Scientist: The target is a hemerythrin-related protein from Treponema, and the binder is an antibody Fv.

Target sequence: MDDFVSWDASYDLGIEYVDKQHRRLVELINELYHACLGEKGELEEKFKHVMKELVEYVMIHFKDEEKIMEEINYPNIKEHKQHHENFVKKILQSVNDYRNGKQFVPNTFVRFLRDWLFNHILISDKEWAKFYFANKK

Starting Fv: VH: QVQLVQSGAEVKKPGASVKVSCKASGYDFTLFIINWMRQAPGQGLEWMGWIIPYYSITKYADKFQGRVTFTLDTSISTAYMELSRLRSDDTAVYYCARSVVLDLYSKYWGQGTLVTVSS VL: DVVMTQSPLSLPVTLGQPASISCRSSQSLDDYLFGSDLHWYLQKPGQSPQLLIYKVSNRASGVPDRFSGSGSGTDFTLKISRVEAEDVGVYYCMQDTYIPATFGQGTKLEIK

Backbone model:
Amino acid sequence: MDDFVSWDASYDLGIEYVDKQHRRLVELINELYHACLGEKGELEEKFKHVMKELVEYVMIHFKDEEKIMEEINYPNIKEHKQHHENFVKKILQSVNDYRNGKQFVPNTFVRFLRDWLFNHILISDKEWAKFYFANKK
Amino acid sequence: QVQLVQSGAEVKKPGASVKVSCKASGYDFTLFIINWMRQAPGQGLEWMGWIIPYYSITKYADKFQGRVTFTLDTSISTAYMELSRLRSDDTAVYYCARSVVLDLYSKYWGQGTLVTVSS
Amino acid sequence: DVVMTQSPLSLPVTLGQPASISCRSSQSLDDYLFGSDLHWYLQKPGQSPQLLIYKVSNRASGVPDRFSGSGSGTDFTLKISRVEAEDVGVYYCMQDTYIPATFGQGTKLEIK
Repeated sequence: MDDFVSWDASYDLGIEYVDKQHRRLVELINELYHACLGEKGELEEKFKHVMKELVEYVMIHFKDEEKIMEEINYPNIKEHKQHHENFVKKILQSVNDYRNGKQFVPNTFVRFLRDWLFNHILISDKEWAKFYFANKK
Repeated sequence: QVQLVQSGAEVKKPGASVKVSCKASGYDFTLFIINWMRQAPGQGLEWMGWIIPYYSITKYADKFQGRVTFTLDTSISTAYMELSRLRSDDTAVYYCARSVVLDLYSKYWGQGTLVTVSS
Repeated sequence: DVVMTQSPLSLPVTLGQPASISCRSSQSLDDYLFGSDLHWYLQKPGQSPQLLIYKVSNRASGVPDRFSGSGSGTDFTLKISRVEAEDVGVYYCMQDTYIPATFGQGTKLEIK
């Protein structure tokens, strides 16, 4: 069974521990996708477990990225933090909507995670990474 | 060791506001939810809402929407709950509790803060 | 809002005997996507609530194995196989499958 998201070398920023975190996020998204394809009993427990792990890891990862941007005085850090905050809010809103009896479509949610993460890595994270290498302490 | 320590008891008149503090220690304050609950004398528990400290993201129970505000001071790992336009039926012990994201149950609770609203 | 109804509301028990507390929800807590989120707390006199059981049947760390939880749908049970003096207090069930999270009205356990 092919992964939902395949890692590509163009996703690497060149900062080893950030690249490891990005790879871990891709792994978690693939695990979540496969949980959507599993049998019903396994789906229920596995999806919630992976979802909790993903949300927790996203917050740790964003905190680590923002710390780097602060340390290098990245000029667009405010906009970048806003993108991070908006993503976390969207995830939490989707969970709240589900808990309030609104429709939750796991496949649509997983595609949202993929599309957001790729756009963020390929555009936004590349920008601060360029600044990082240009202003390396 | 995880610990939540709340501010002391308060006596308020109807129409006033109260602000209860909850100081956290023993963990990364920014990565966990702070839930707020209350318990009227001789009654059960009632969930009021939560805050995620890192981005100050809040969810309020509909019953309290418009009267309650959750705020933070992350420099001292402290969460605040402010309840406005107090009524006599707001008399209760108010609790903060820590939970992981997506869960509202908690192993770690503050000691509680009695707020008495009387004329 | 999901209403949680506990029975009995008062539970006098002889030391060393079993005890059982029932919790019923106004709508099913079965959620095949996120599972049933039904939890049990003990509030000892003068103390904050302490978590006993989470997600129907999982004991919180430090909770003795004489406590067990079971159930599904709308019907849930907390059992104490042998009541000890330290078990005195008020037991609450709580659901967080739906928002707002809601608690049962409490079951006061006393030694008779």

Where does the antibody sit?

Colleague: On a largely helical face that mixes hydrophobic side chains with lysines, glutamates and an arginine. All structures and binding effects here are computed, not measured. Antibody residues carry H: or L: for the heavy or light chain, and target residues have no prefix. Numbering is sequential along each chain.

Scientist: What does H:p.Ile57Tyr do in CDR-H2?

Colleague: It is predicted to destabilize the complex. H:Ile57 rests against Val88, Lys89 and Leu92, a patch that may suit a compact aliphatic group better than a bulky ring. The mutant's pose is too uncertain to confirm that.

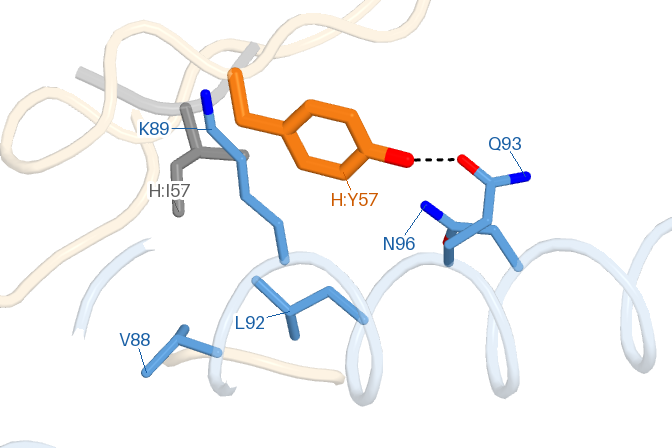
H:p.Ile57Tyr, with the old side chain in gray, the new one in orange and target residues including Val88, Lys89 and Leu92 in blue. Throughout, dashed lines are the polar contacts of just the one model drawn; some don't hold up in repeat predictions, and the text doesn't count them.

Scientist: And L:p.Leu33Pro, in CDR-L1?

Colleague: The calculation disfavors it. L:Leu33 lies against the aromatic rings of Phe47, Tyr98 and Phe104. There is no reliable structure for the mutant, but proline probably covers less of that surface and constrains the loop backbone.

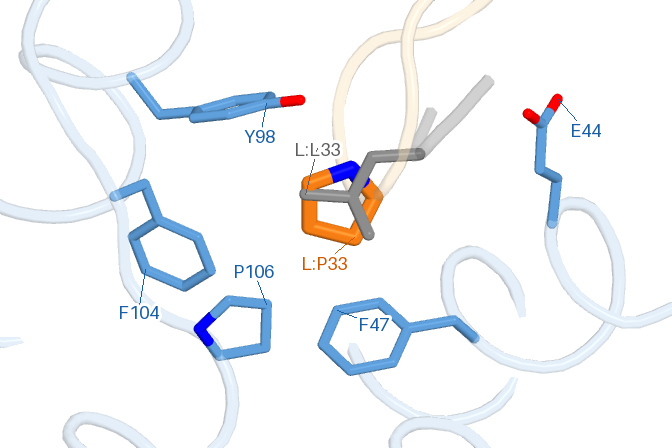
L:p.Leu33Pro beside target Phe47, Tyr98 and Phe104.

Scientist: How does L:p.Ile99Thr fare in CDR-L3?

Colleague: It is predicted to be neutral, so the parent sequence stays. Isoleucine touches Arg99 and Asn100, whereas threonine hydrogen-bonds to Asn96 and neighboring L:Tyr98 comes to rest on Arg99. The gains and losses seem to cancel.

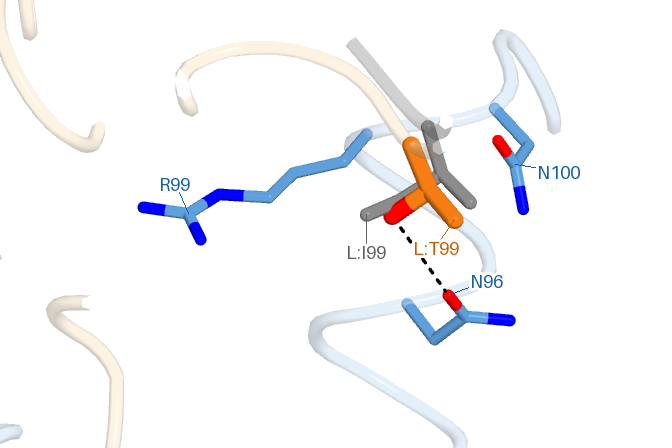
L:p.Ile99Thr with target Asn96, Arg99 and Asn100.

Scientist: What about reversing a charge in that loop, with L:p.Asp96Lys?

Colleague: That mutant underperforms in silico. L:Asp96 only grazes Arg99, and the lysine cannot be placed with confidence. Bringing a positive charge near the arginine is a plausible cost, even without close contact.

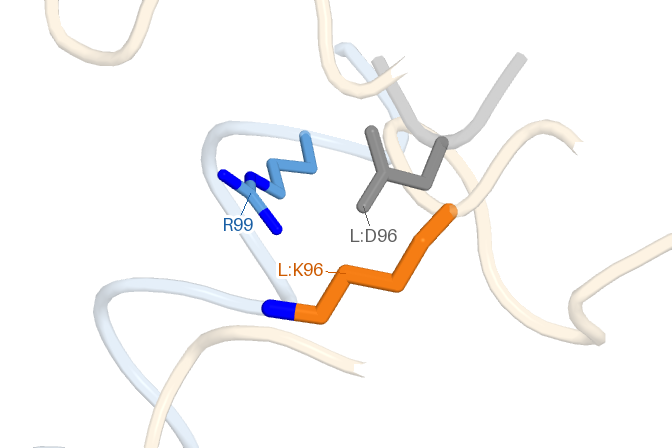
L:p.Asp96Lys near target Arg99.

Scientist: Back in CDR-H2, what happens with H:p.Tyr55Asn?

Colleague: It is computed to be unfavorable. H:Tyr55 hydrogen-bonds to Glu66 while lying against His84, Glu85 and Val88. Asparagine is presumably too short to do both jobs, although the mutant's geometry is unresolved.

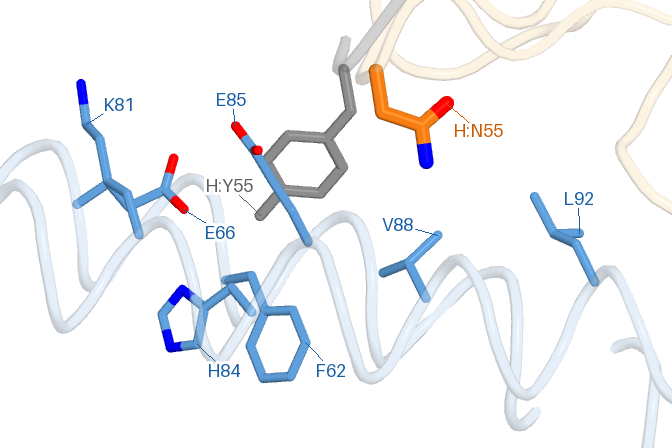
H:p.Tyr55Asn among target Glu66, His84, Glu85 and Val88.

Scientist: And L:p.Ile99Leu, in CDR-L3?

Colleague: The predicted effect is neutral, and isoleucine is kept. Leucine still meets Arg99 but exchanges Asn100 for Asn96, while H:Tyr54 loses its packing against Glu66. Together with the threonine result, this suggests a tolerant position.

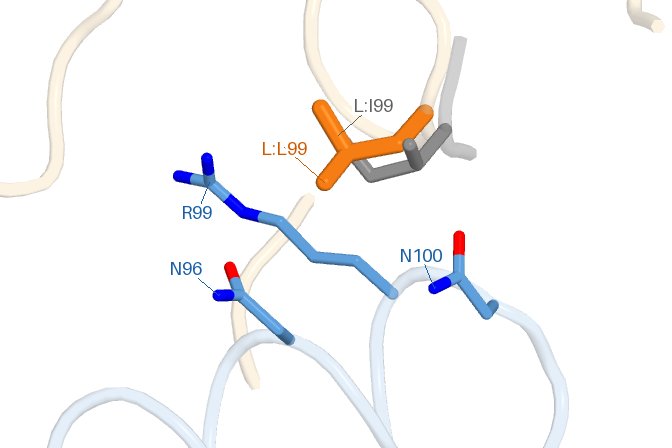
L:p.Ile99Leu beside target Asn96, Arg99 and Asn100.

Scientist: What does the same swap do in CDR-H2, as H:p.Ile52Leu?

Colleague: It is predicted to stabilize the complex, and this mutant becomes the parent sequence. The side chain's contact moves from Leu92 to Met59. H:Val101 also reaches Met59, and H:Tyr54 gains contact with Phe62 and a hydrogen bond to the Lys63 backbone, though L:Phe34 leaves Phe47. Leucine branches farther from the backbone, which may allow a closer hydrophobic fit around the methionine.

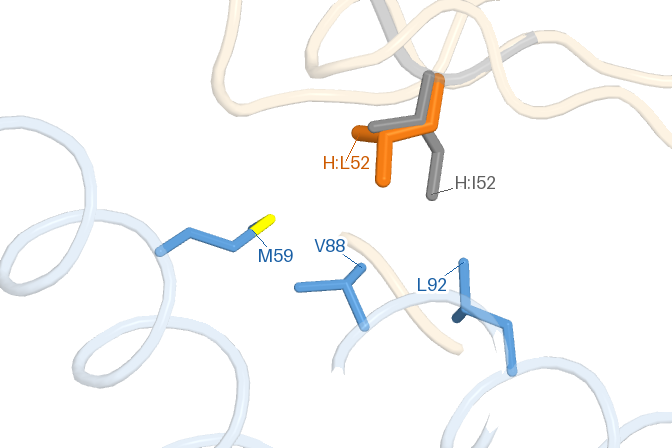
H:p.Ile52Leu with target Met59, Val88 and Leu92.

Scientist: How does H:p.Ile57Tyr behave on this new parent sequence?

Colleague: It is strongly disfavored by the calculation. Tyrosine keeps Lys89 and Leu92 and hydrogen-bonds to Gln93, but gives up Val88, and H:Tyr55 loses its hydrogen bond to Glu66. At Glu44, a backbone hydrogen bond from L:Gly35 replaces packing by L:Tyr32. The larger ring appears to disturb its own loop more than the new bonds can repay.

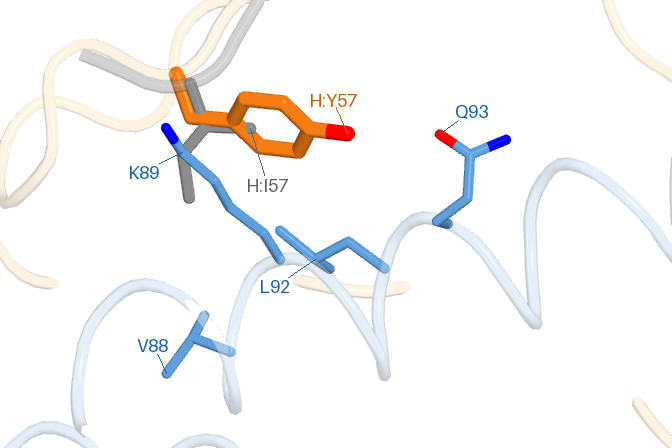
H:p.Ile57Tyr against target Val88, Lys89, Leu92 and Gln93.

Scientist: What is the effect of L:p.Phe34Glu in CDR-L1?

Colleague: It is predicted to be deleterious. In the current parent sequence, the ring sits on Val95 and Tyr98. Glutamate merely brushes Glu45, and L:Tyr32 loses a contact with Leu43. A carboxylate is probably a poor substitute on that nonpolar surface, especially with an acidic residue nearby.

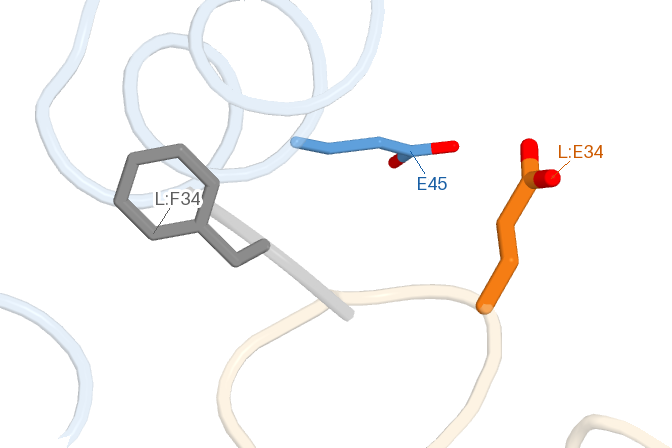
L:p.Phe34Glu near target Glu45, with the old binder superimposed on the new pose.

Scientist: And H:p.Tyr54Leu, in CDR-H2?

Colleague: It outperforms the parent sequence in silico by a wide margin and is carried forward. Tyrosine contacts Met59 and Phe62 and hydrogen-bonds to Glu66 and the Lys63 backbone. Leucine retains just Met59, while L:Tyr32 picks up Lys40. The contacts alone do not explain so large a gain. Perhaps the smaller side chain fits with less strain, or tyrosine's hydrogen bonds fail to repay the cost of shedding water.

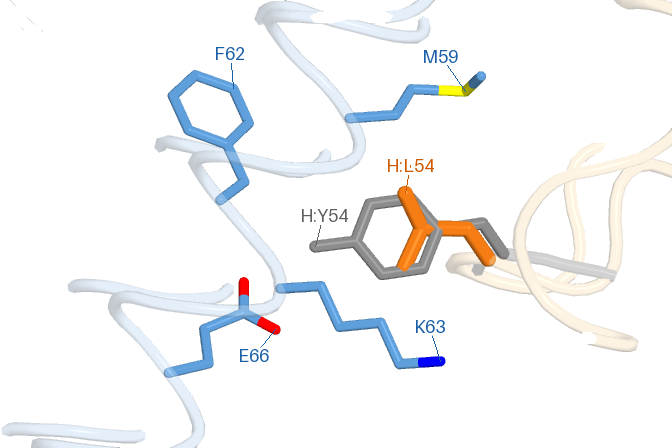
H:p.Tyr54Leu with target Met59, Phe62, Lys63 and Glu66.

Scientist: What comes of L:p.Tyr32Trp in CDR-L1?

Colleague: It is computed to be neutral and is not retained. Tryptophan keeps the Lys40 contact, reaches Pro106 and uses its backbone to hydrogen-bond to Glu44. Either aromatic seems adequate here, and the added contacts bring no clear predicted benefit.

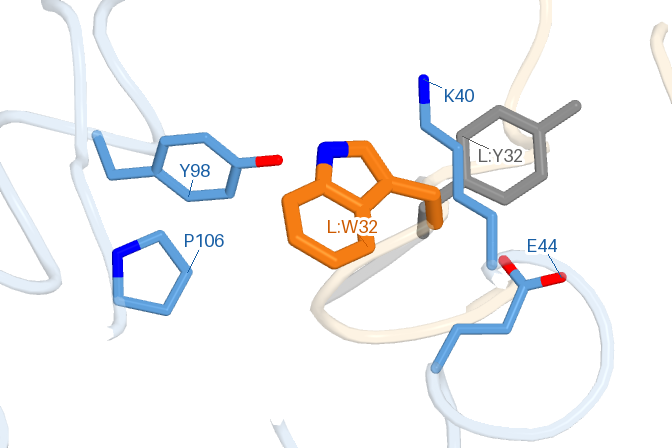
L:p.Tyr32Trp among target Lys40, Glu44, Tyr98 and Pro106.

Scientist: How about L:p.Ser36Thr in the same loop?

Colleague: The calculation favors it, so it joins the parent sequence. Serine scarcely reaches Glu44, threonine makes no lasting contact with the target, and the backbone of L:Phe34 loses a hydrogen bond to Lys48. None of that accounts for the gain. Threonine's branched side chain might help shape the loop, but that is conjecture.

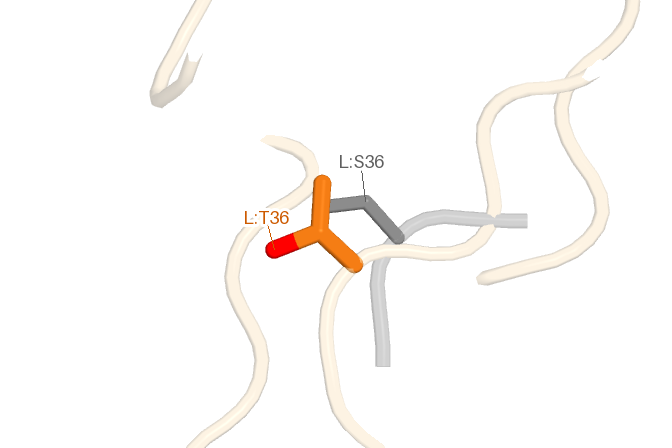
L:p.Ser36Thr, with no target residue near enough to be shown.

Scientist: In CDR-H3, what does H:p.Leu102Asp do?

Colleague: It is predicted to destabilize the complex severely. H:Leu102 nestles against Met51, Lys52 and Val95. Aspartate loses that packing, although it keeps the backbone hydrogen bond to Arg99 and adds a salt bridge there. Meanwhile, L:Phe34 regains its backbone bond to Lys48 and loses contact with Phe47. The new ion pair evidently cannot offset placing a charge in a largely hydrophobic spot.

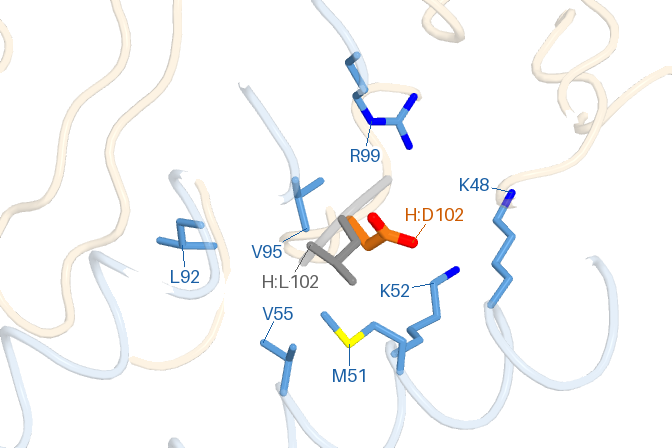
H:p.Leu102Asp among target Met51, Lys52, Val95 and Arg99.

Scientist: What if tyrosine returns to CDR-H2, with H:p.Leu54Tyr?

Colleague: The mutant underperforms in silico, so leucine stays. Tyrosine keeps Met59, touches Lys63 and restores the hydrogen bonds to Glu66 and the Lys63 backbone, but H:Tyr55 no longer rests against Glu66. This agrees with the earlier comparison, and may mean that the adjacent rings crowd each other.

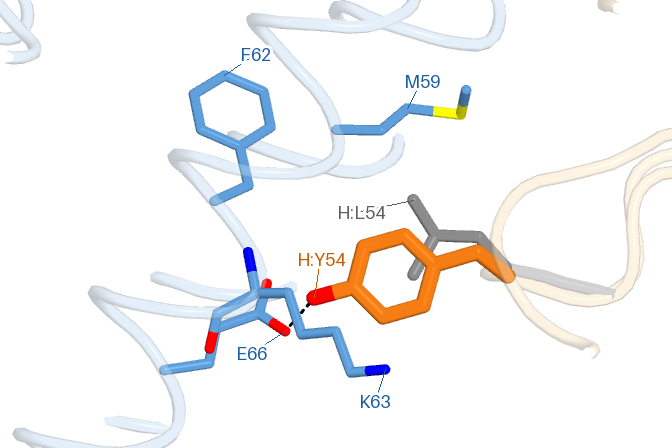
H:p.Leu54Tyr beside target Met59, Phe62, Lys63 and Glu66.

Scientist: And next to it, H:p.Tyr55Arg?

Colleague: That is computed to be highly unfavorable. Tyrosine both bonds to and leans on Glu66, and it also covers His84, Glu85 and Val88. Arginine could in principle pair with the glutamates, yet no dependable pose emerges. With asparagine also disfavored, the position seems to need the shape and reach of the phenol ring.

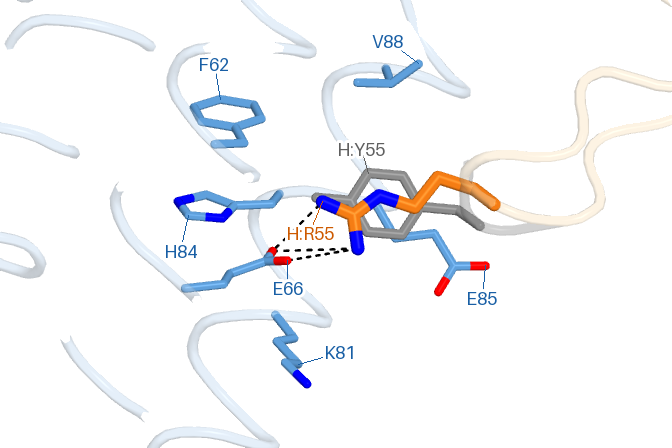
H:p.Tyr55Arg with target Glu66, His84, Glu85 and Val88.

Scientist: How does H:p.Asp103Gln fare in CDR-H3?

Colleague: It is predicted to be deleterious. H:Asp103 forms salt bridges with Lys48 and Lys52 and lies against the latter, while glutamine makes only glancing contact with Lys52. Losing the negative charge beside those lysines is the likely cause.

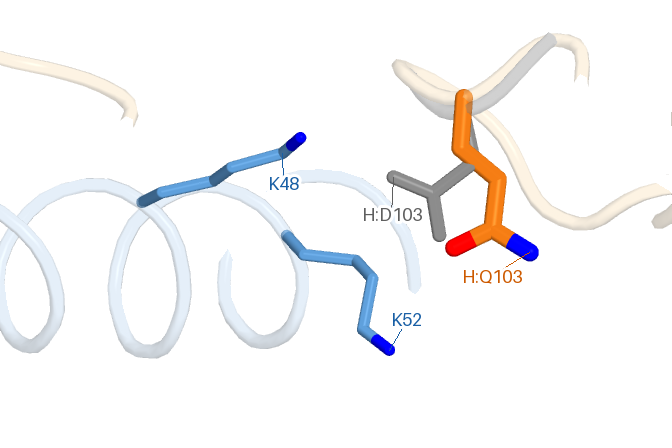
H:p.Asp103Gln near target Lys48 and Lys52.

Scientist: Which design ranks highest overall?

Colleague: The one carrying H:p.Ile52Leu + H:p.Tyr54Leu + L:p.Ser36Thr. It far outperforms the starting Fv in silico, and its interface is modelled with confidence.

Its sequence: VH: QVQLVQSGAEVKKPGASVKVSCKASGYDFTLFIINWMRQAPGQGLEWMGWILPLYSITKYADKFQGRVTFTLDTSISTAYMELSRLRSDDTAVYYCARSVVLDLYSKYWGQGTLVTVSS VL: DVVMTQSPLSLPVTLGQPASISCRSSQSLDDYLFGTDLHWYLQKPGQSPQLLIYKVSNRASGVPDRFSGSGSGTDFTLKISRVEAEDVGVYYCMQDTYIPATFGQGTKLEIK

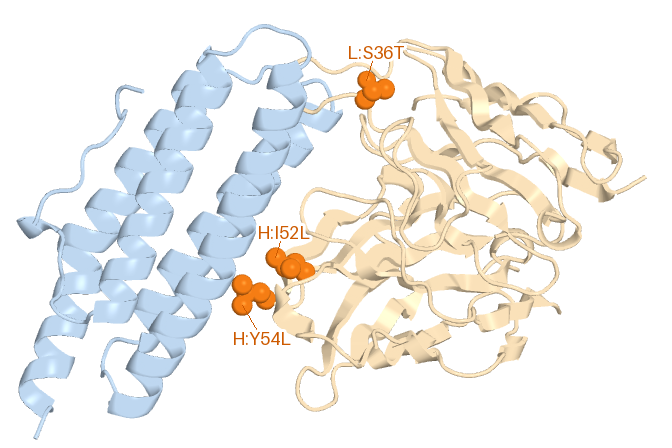
The whole final complex, with the target in pale blue, the binder in pale orange and the side chains that differ from the start as orange spheres.

Scientist: So what does this target want from a binder?

Colleague: The predictions favor well-fitted hydrophobic side chains, supported by acids facing the target's basic residues. In the heavy chain, that means H:Leu52 and H:Leu54 on Met59, compact H:Ile57 on Val88 and Leu92, and H:Leu102 against Met51 and Val95. H:Tyr55 supplies both an aromatic surface and a hydrogen bond to Glu66, and H:Asp103 pairs with Lys48 and Lys52. H:Asp28 and L:Asp37 also form modelled salt bridges, though no mutant tests them.

In the light chain, the predictions favor nonpolar L:Leu33 and L:Phe34 around Phe47 and Tyr98, and L:Thr36 over serine for reasons that remain unclear. L:Tyr32 and L:Ile99 tolerate the replacements tried.

The calculations argue against putting acids in place of H:Leu102 or L:Phe34, tyrosine in place of H:Leu54 or H:Ile57, proline in place of L:Leu33, or lysine in place of L:Asp96. They also disfavor trading H:Tyr55 for asparagine or arginine, and neutralizing H:Asp103. On this surface, an extra hydrogen bond or salt bridge is not expected to make up for a poorer hydrophobic fit.